Fitting an antibody to the helices of RecX

A protein surface that mixes charged and greasy side chains poses an awkward problem. Covering its hydrocarbon frees ordered water, but covering a charge is costly unless the binder supplies a partner. The largely helical site considered here, on the regulatory protein RecX from Candidatus Glomeribacter gigasporarum, has both kinds of residue side by side.

The target sequence is: MSDARFAEHLVAQRAARFGVRKIIAELKQHAVDEAQLAVLSAQLRESELARARAVWQKKYGSAPKTPAERARQMRFLAMRGFEADTLHPLFKNNL

The starting antibody Fv is: VH: EVQLEQSGAELMKPGASVKISCKATGYILRYYITEWIKQRPGHSLEWIGEIEPLKGKGYYNEKVKGKVTFTADASSNTAYMQLSSLTSEDSAVYYCARFDEALDYWGQGTTLTVSS VL: DIELTQSPATLSVTPGDSVSLSCRASQSAFWFLHWYQQKSHESPRLLIKYVKSLESGIPSRFSGSGSGTDFTLSINSVETEDFGVYFCQQSWEKPSTFGGGTKLDIK

Structure prediction before any mutation:
């Protein structure tokens, strides 16, 4: 399998569970070149909000009722590698 | 308007215990985490811990192991911090603060002096 | 524990200067980094939450930037009411921790 095809398969296996920051960090551990990382990062960012919502739906499924719950839910998604620019709009208007 | 009003200054002897109150107005305290912060002269702000009343749980900095207890009373809308076995190292200003993404409202501080 | 190191310890400026205050974390705090101002004999006041989100009522001359381990508070055109001590705080992991502070003095 070529390095490019390996990287694309890894992304496909991870994208349903993780945000771009975590997926790119894993790809760097496999010595994927910087040009391909830039392309894959851009593709992941295009779908990031929808993927974050899907992860949130599976884990929680209901909007947080208190500020403490909201903070815990945001932290969980941040641990999955989703970025602040994704998570802020998600919890404001897109749950 | 949101306010946190703390109990007044305390002068205590070593070995004693003290209970500091933090009364909330303008919001329902039990729906929020209340955090407690220590500030000694010449030292940074130190996170003591927090209480989440709906979960009935306090979370404490390991540095205050066995010294501090947090409680909250829904009927009085008040959080409490009790410090036991006081030493001169407990002399500080103690703040309560409301957590909402960050510490958005702070009490005025309670000065504790432990004289030996 | 995540240790936060602020620099410089003291910064003396003339009103109208623009300044940057540094906060560095010993390990990633992601974007769970907040800034507070404390004036003499007062409790701290929240300025910025989540690196860059300006708290209501805080002048727009304050801004924040950074991510991971390197964070900056910027004040564009310092005013006389801005003197005091500035603290960063991480809320990513418990125990939550504060930096040692940067004292902003008016020169």
């Amino acid at each position: 399998m070529s390095d490019a095809r390996f990287a694309e398969h890894l992304v496909a296996q991870r994208a349903a569970r993780f945000g771009v920051r975590k997926i790119i960090a894993e790809l760097k551990q496999h010595a994927v070149d910087e040009a391909q990382l830039a392309v894959l990062s851009a593709q992941l960012r295009e779908s990031e909000l929808a993927r974050a919502r899907a992860v949130w739906q599976k884990k929680y499924g209901s909007a947080p009722k208190t500020p403490a719950e909201r903070a815990r839910q945001m932290r969980f998604l941040a641990m999955r590698g989703f970025e602040a620019d994704t998570l802020h709009p998600l919890f404001k208007n897109n749950l | 308007e949101v306010q946190l009003e703390q109990s007044g200054a305390e002068l205590m002897k070593p070995g004693a215990s003290v209970k500091i109150s933090c009364k909330a107005t303008g919001y329902i305290l039990r729906y929020y985490i209340t955090e407690w912060i220590k500030q000694r002269p010449g030292h940074s702000l130190e996170w003591i811990g927090e209480i989440e009343p709906l979960k009935g749980k306090g979370y404490y900095n390991e540095k205050v192991k066995g010294k501090v207890t947090f409680t909250a009373d829904a009927s009085s809308n008040t959080a409490y911090m009790q410090l036991s076995s006081l030493t001169s190292e407990d002399s500080a200003v103690y703040y309560c603060a409301r957590f909402d993404e960050a510490l958005d409202y702070w009490g005025q501080g309670t000065t504790l002096t432990v004289s030996s | 524990d995540i240790e936060l190191t602020q620099s410089p310890a003291t910064l003396s400026v003339t009103p109208g200067d623009s300044v940057s205050l540094s906060c560095r974390a010993s390990q990633s705090a992601f974007w769970f980094l907040h800034w507070y101002q404390q004036k003499s004999h007062e409790s701290p006041r929240l300025l910025i939450k989540y690196v860059k989100s300006l708290e209501s009522g805080i002048p727009s001359r304050f801004s924040g930037s950074g991510s991971g381990t390197d964070f900056t508070l910027s004040i564009n055109s310092v005013e006389t009411e801005d003197f005091g001590v500035y603290f960063c705080q991480q809320s990513w992991e418990k125990p939550s921790t504060f930096g040692g502070g940067t004292k902003l003095d008016i020169k």

All structures and outcomes here are model predictions, and experiments might show something different. Numbering runs sequentially along each chain rather than following an antibody scheme. Binder residues carry VH or VL, and bare residue names belong to the target. Each mutant is made from, and compared with, the best design so far, called the reference.

1. VH E101, in CDR-H3, only grazes R70. What does VH E101W do to complex formation? The complex is predicted to be favoured, and this mutant becomes the reference. The tryptophan lies against R70, M74, H88, F91 and K92, while VH F99 picks up P67. A broad ring probably suits this patch because even its arginine and lysine offer hydrocarbon stems to pack against.

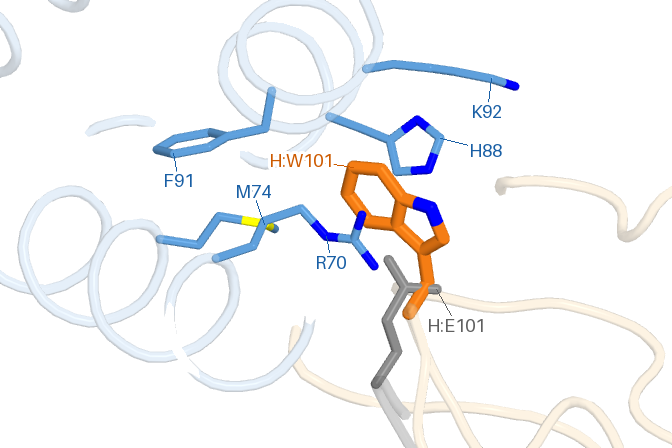
VH E101W with R70, M74, H88, F91 and K92, showing the old side chain in gray, the new one in orange and target residues in blue. Each close-up shows one of several predicted models, with close polar atoms joined by dashes; a bond that most other predictions lack is treated as absent in the text.

2. VH K55, in CDR-H2, sits near the like charge of R72, and VH F99, in CDR-H3, rests on P67 and A71. If we swap in VH K55G and VH F99W, does the binder hold on any differently? Yes, its predicted hold is far weaker, so the reference stays. The model cannot place this mutant reliably. Any relief of repulsion may be outweighed by a floppier loop or an oversized ring, but the two substitutions cannot be separated here.

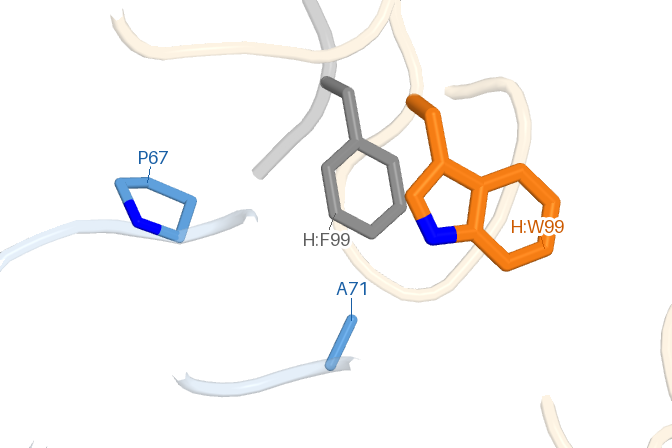
VH F99W with target residues P67 and A71.

3. VH E52, in CDR-H2, forms a salt bridge with R72, while VH D100, in CDR-H3, forms one with R70 and touches P67. Is binding lost with VH E52D and VH D100E? Yes, predicted binding declines steeply, and both are dropped. The shorter VH D52 loses R72 and merely brushes A68. The longer VH E100 keeps its salt bridge and adds a backbone hydrogen bond with R70, but leaves P67. Both charges are conserved, so reach probably matters at one or both positions.

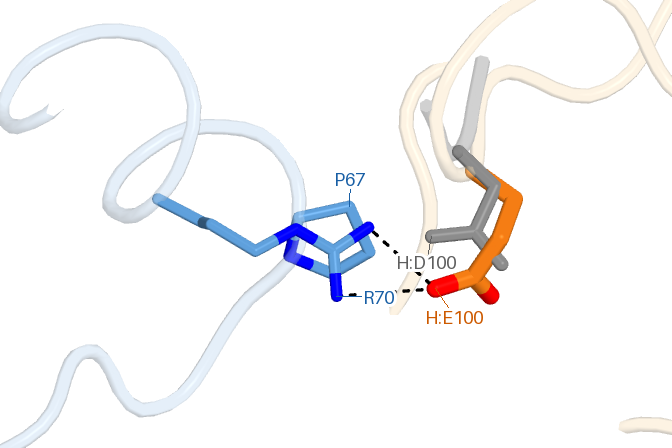
VH D100E with target residues P67 and R70.

4. How does the complex fare with VH F99I alone, replacing the ring that covers P67 and A71? Its formation is predicted to be disfavoured, and phenylalanine stays. Isoleucine hardly reaches P67 and loses A71. Being hydrophobic seems insufficient: a short, branched side chain cannot span what the flat ring does.

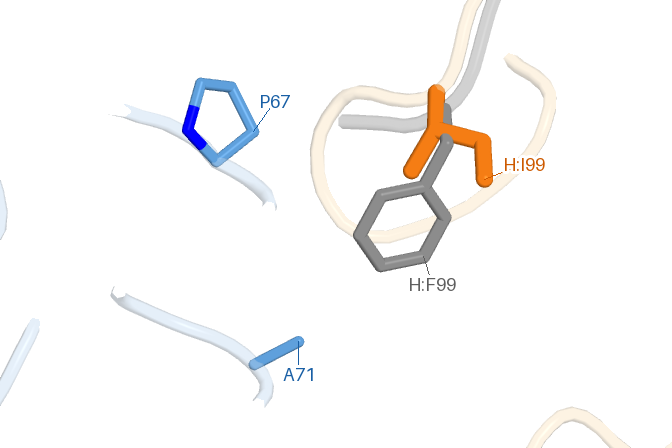
VH F99I with target residues P67 and A71.

5. VH W101 covers the patch around M74, H88 and F91. Does VH W101Q change the binder's grip? Yes, the modelled grip is much weaker, and tryptophan is kept. Glutamine only skims R70 and H88. VH Y31 gains T66, but VH F99 comes off P67, and VL F32 and VL W92 stop packing against R75. Like the original glutamate, glutamine is polar and slender, which suggests that a large ring here steadies the wider interface.

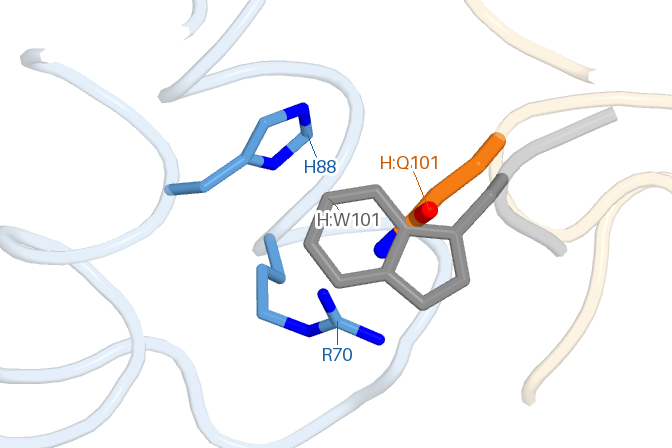
VH W101Q with R70 and H88, the old binder laid onto the new pose.

6. VH D100 touches P67 and pairs with the charge of R70. Does VH D100N cost any binding? Yes, predicted binding falls, so aspartate remains. Asparagine still touches P67, but offers R70 a hydrogen bond in place of the salt bridge. Since the two side chains have nearly the same shape, the missing charge is the likely cause.

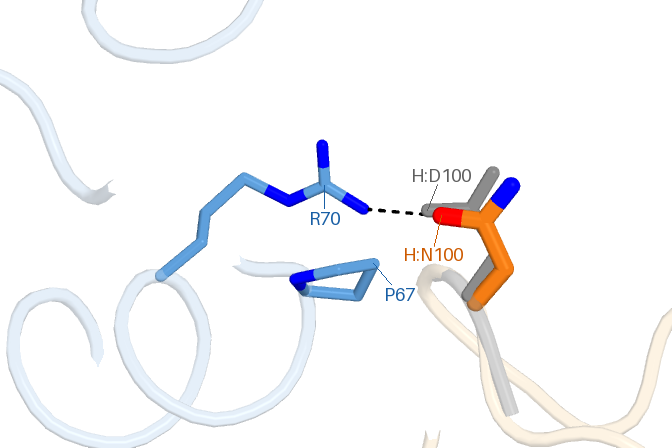
VH D100N with target residues P67 and R70.

7. VH Y31, in CDR-H1, lightly touches T66 and P67, and VL F32, in CDR-L1, lies against M74, R75 and A78. What happens to complex formation with VH Y31S and VL F32Y? It is predicted to be strongly disfavoured, and neither is kept. VH S31 meets T66 and makes a backbone-to-backbone hydrogen bond with A68, and VL Y50 gains H88. However, VL Y32 retains only A78, and VH contacts with P67, A68 and F91 are lost elsewhere. The added hydroxyl may fit poorly, though either substitution could have shifted the binder.

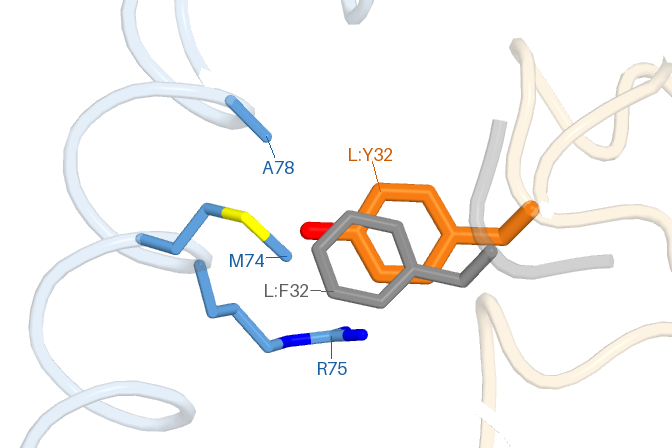
VL F32Y with target residues M74, R75 and A78.

8. VH I33, in CDR-H1, sits against A68. If we swap in VH I33Y, is the hold any different? Yes, it is predicted to be far poorer, and isoleucine stays. No dependable pose emerges, so there are no new contacts to read. One possibility is that a tyrosine has too little room against the helix at this small alanine.

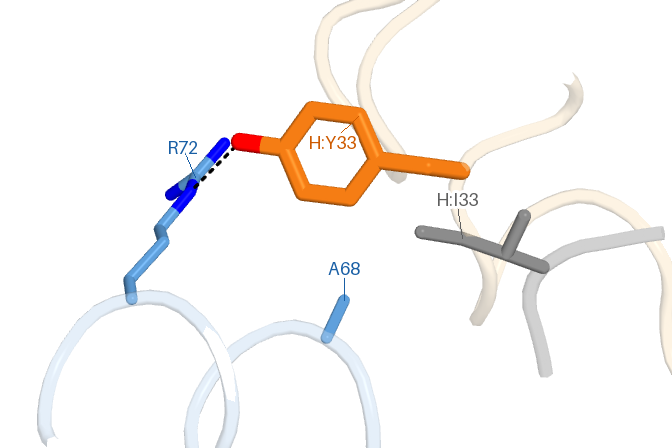
VH I33Y with target residues A68 and R72.

9. VL W31, in CDR-L1, covers M74, A78, E83, A84 and L87 and hydrogen-bonds to the backbone of F82, while VH F99 rests on P67 and A71. Is binding lost with VH F99W and VL W31F together? Yes, it declines sharply in the model, and the reference stands. VH W99 scarcely touches P67. VL F31 lacks M74 and the hydrogen bond, although VL Y50 gains H88. Both sites give up contacts, so this mutant alone cannot assign the blame.

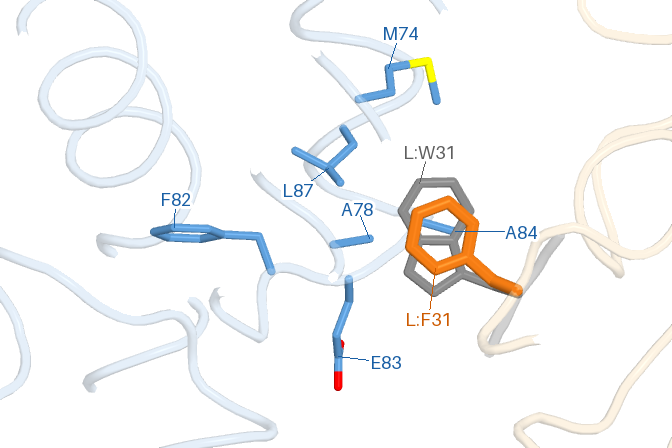
VL W31F with target residues M74, A78, F82, E83, A84 and L87.

10. VH E52 pairs with R72, and VL F30, in CDR-L1, leans on R21. How do VH E52I and VL F30L affect complex formation? It is predicted to be heavily disfavoured, and both are discarded. The binder's position is too uncertain to interpret. Isoleucine cannot make a salt bridge and leucine offers arginine no aromatic face, so either could contribute.

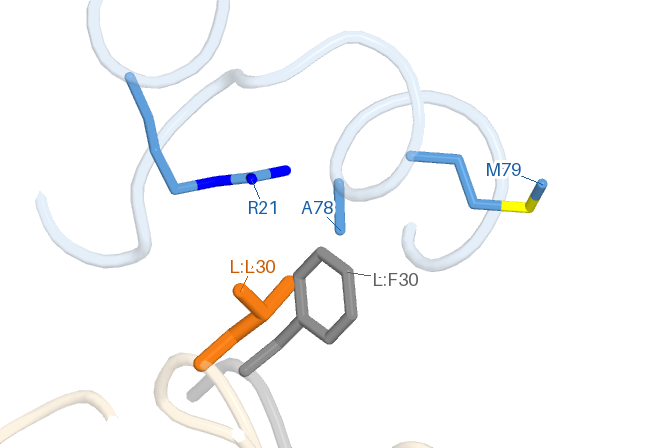
VL F30L with target residues R21, A78 and M79.

11. VH F99 and VH D100 together engage P67, R70 and A71. Does the binder hold on differently with VH F99M and VH D100Q? Yes, its computed hold is much worse, and the reference is unchanged. Methionine finds no stable contact, and glutamine only hydrogen-bonds to R70. VH Y31 gains T66 and A68, and VL W31 gains R21, but VH I33 leaves A68 and VH W101 leaves F91 and K92. Losing the ring and losing the charge each hurt in earlier predictions, so both plausibly matter here.

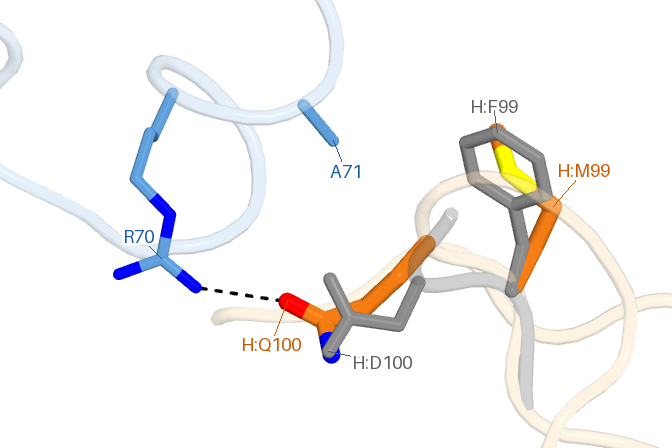
VH D100Q and VH F99M with R70 and A71, the old binder laid onto the new pose.

12. VL W31 spans the surface from M74 to L87 and bonds to the F82 backbone. Is binding lost with VL W31F on its own? No, it is predicted to improve, and this becomes the reference. Phenylalanine keeps M74, A78, E83, A84 and L87, but the hydrogen bond goes and VL F30 leaves R21. These contacts do not explain the gain. The result does point to VH F99W as the liability in mutant 9, alone or through the combination.

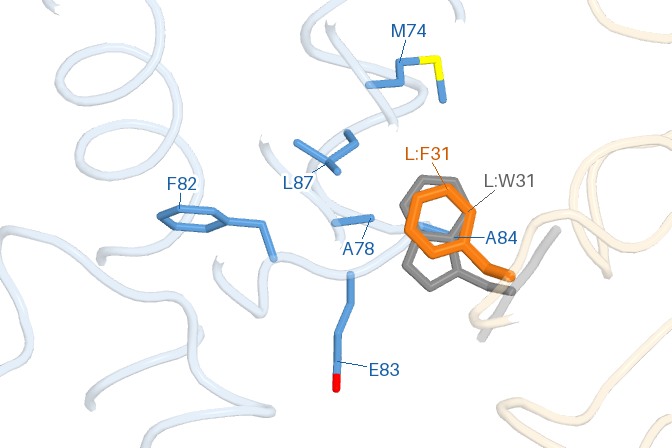
VL W31F with target residues M74, A78, F82, E83, A84 and L87.

13. VL F31 now occupies that surface around A78, A84 and L87. What does VL F31N mean for the complex? Formation is predicted to be much less favourable, so phenylalanine stays. Asparagine makes only glancing contact with R21 and A84. VH Y31 and VH K55 gain contacts, but VH F99 loses P67 and VH W101 loses F91 and K92. A small amide probably cannot cover the nonpolar surface that either aromatic residue can.

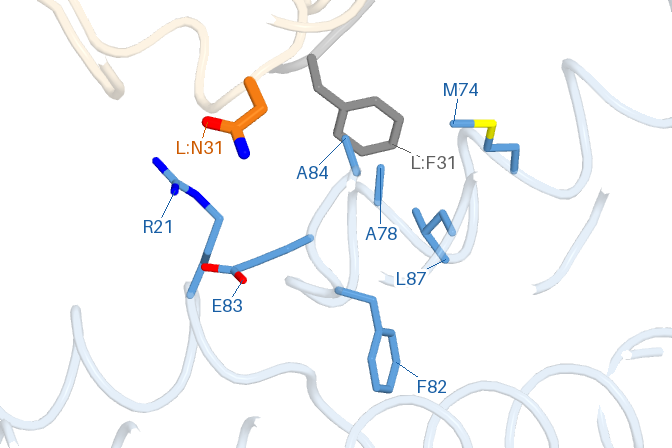
VL F31N with target residues R21, M74, A78, F82, E83, A84 and L87.

14. VH Y32, in CDR-H1, rests on P67. If we swap in VH Y32M, does the grip change? Not really: the prediction is about the same, and the reference keeps tyrosine. Methionine also sits on P67, suggesting that this contact needs some nonpolar surface but not necessarily a ring or hydroxyl.

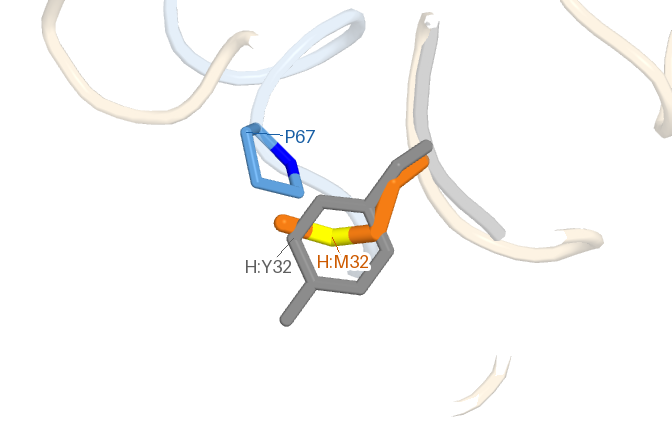
VH Y32M with target residue P67.

15. VL S53, in CDR-L2, touches H88, while VL W92, in CDR-L3, lies on R75, A78 and M79 and makes a backbone hydrogen bond with R75. Is binding lost with VL S53Y and VL W92M? No, predicted binding rises, and both are carried forward. VL Y53 keeps H88 and hydrogen-bonds to D85 and the A84 backbone. VL M92 retains M79 and the backbone bond. Nearby, VL F30 gains R21 and M79, VL S91 adds a backbone hydrogen bond with R75, and VL F31 loses M74. The tyrosine's reach may help, as may room freed by methionine, but neither is tested alone.

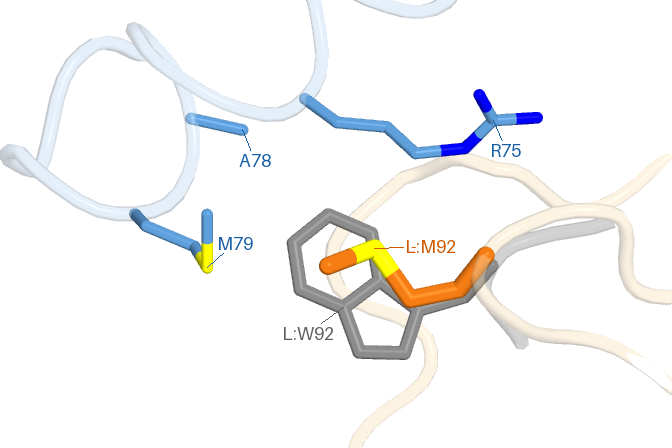
VL W92M with target residues R75, A78 and M79.

The best design overall combines VH E101W with VL W31F, S53Y and W92M. It is predicted to bind far better than the start, and its interface is modelled with confidence.

Its sequence is: VH: EVQLEQSGAELMKPGASVKISCKATGYILRYYITEWIKQRPGHSLEWIGEIEPLKGKGYYNEKVKGKVTFTADASSNTAYMQLSSLTSEDSAVYYCARFDWALDYWGQGTTLTVSS VL: DIELTQSPATLSVTPGDSVSLSCRASQSAFFFLHWYQQKSHESPRLLIKYVKYLESGIPSRFSGSGSGTDFTLSINSVETEDFGVYFCQQSMEKPSTFGGGTKLDIK

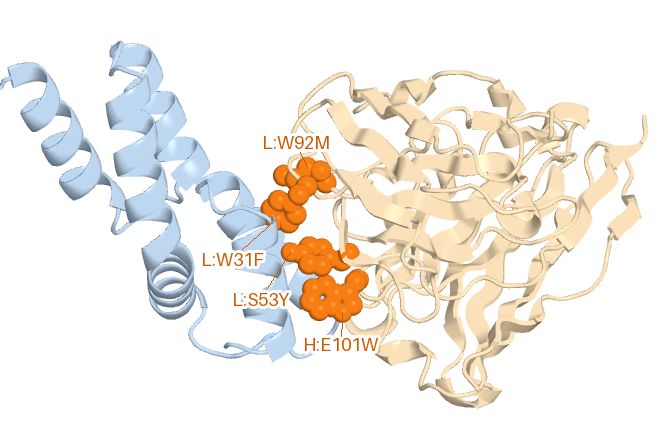
The final complex, with the target in pale blue, the binder in pale orange and side chains that differ from the start as orange spheres.

So what does this target want? The predictions favour aromatic cover, each ring matched to its patch: tryptophan at VH 101 over M74, H88 and F91, phenylalanine at VL 31 over A78, A84 and L87, and phenylalanine at VH 99 over P67 and A71. They also favour a compact isoleucine at VH 33 and a negative charge at VH 100 facing R70, while VH 32 accepts tyrosine or methionine.

VL Y53 and VL M92 are favoured as a pair. VH E52 opposite R72 and VL F32 against R75 look worth keeping, though they are only ever changed alongside other residues. The predictions argue against polar amides at VH 101 or VL 31, neutralising VH 100, enlarging VH 33 to tyrosine, and trading VH F99 for isoleucine or, less certainly, tryptophan or methionine.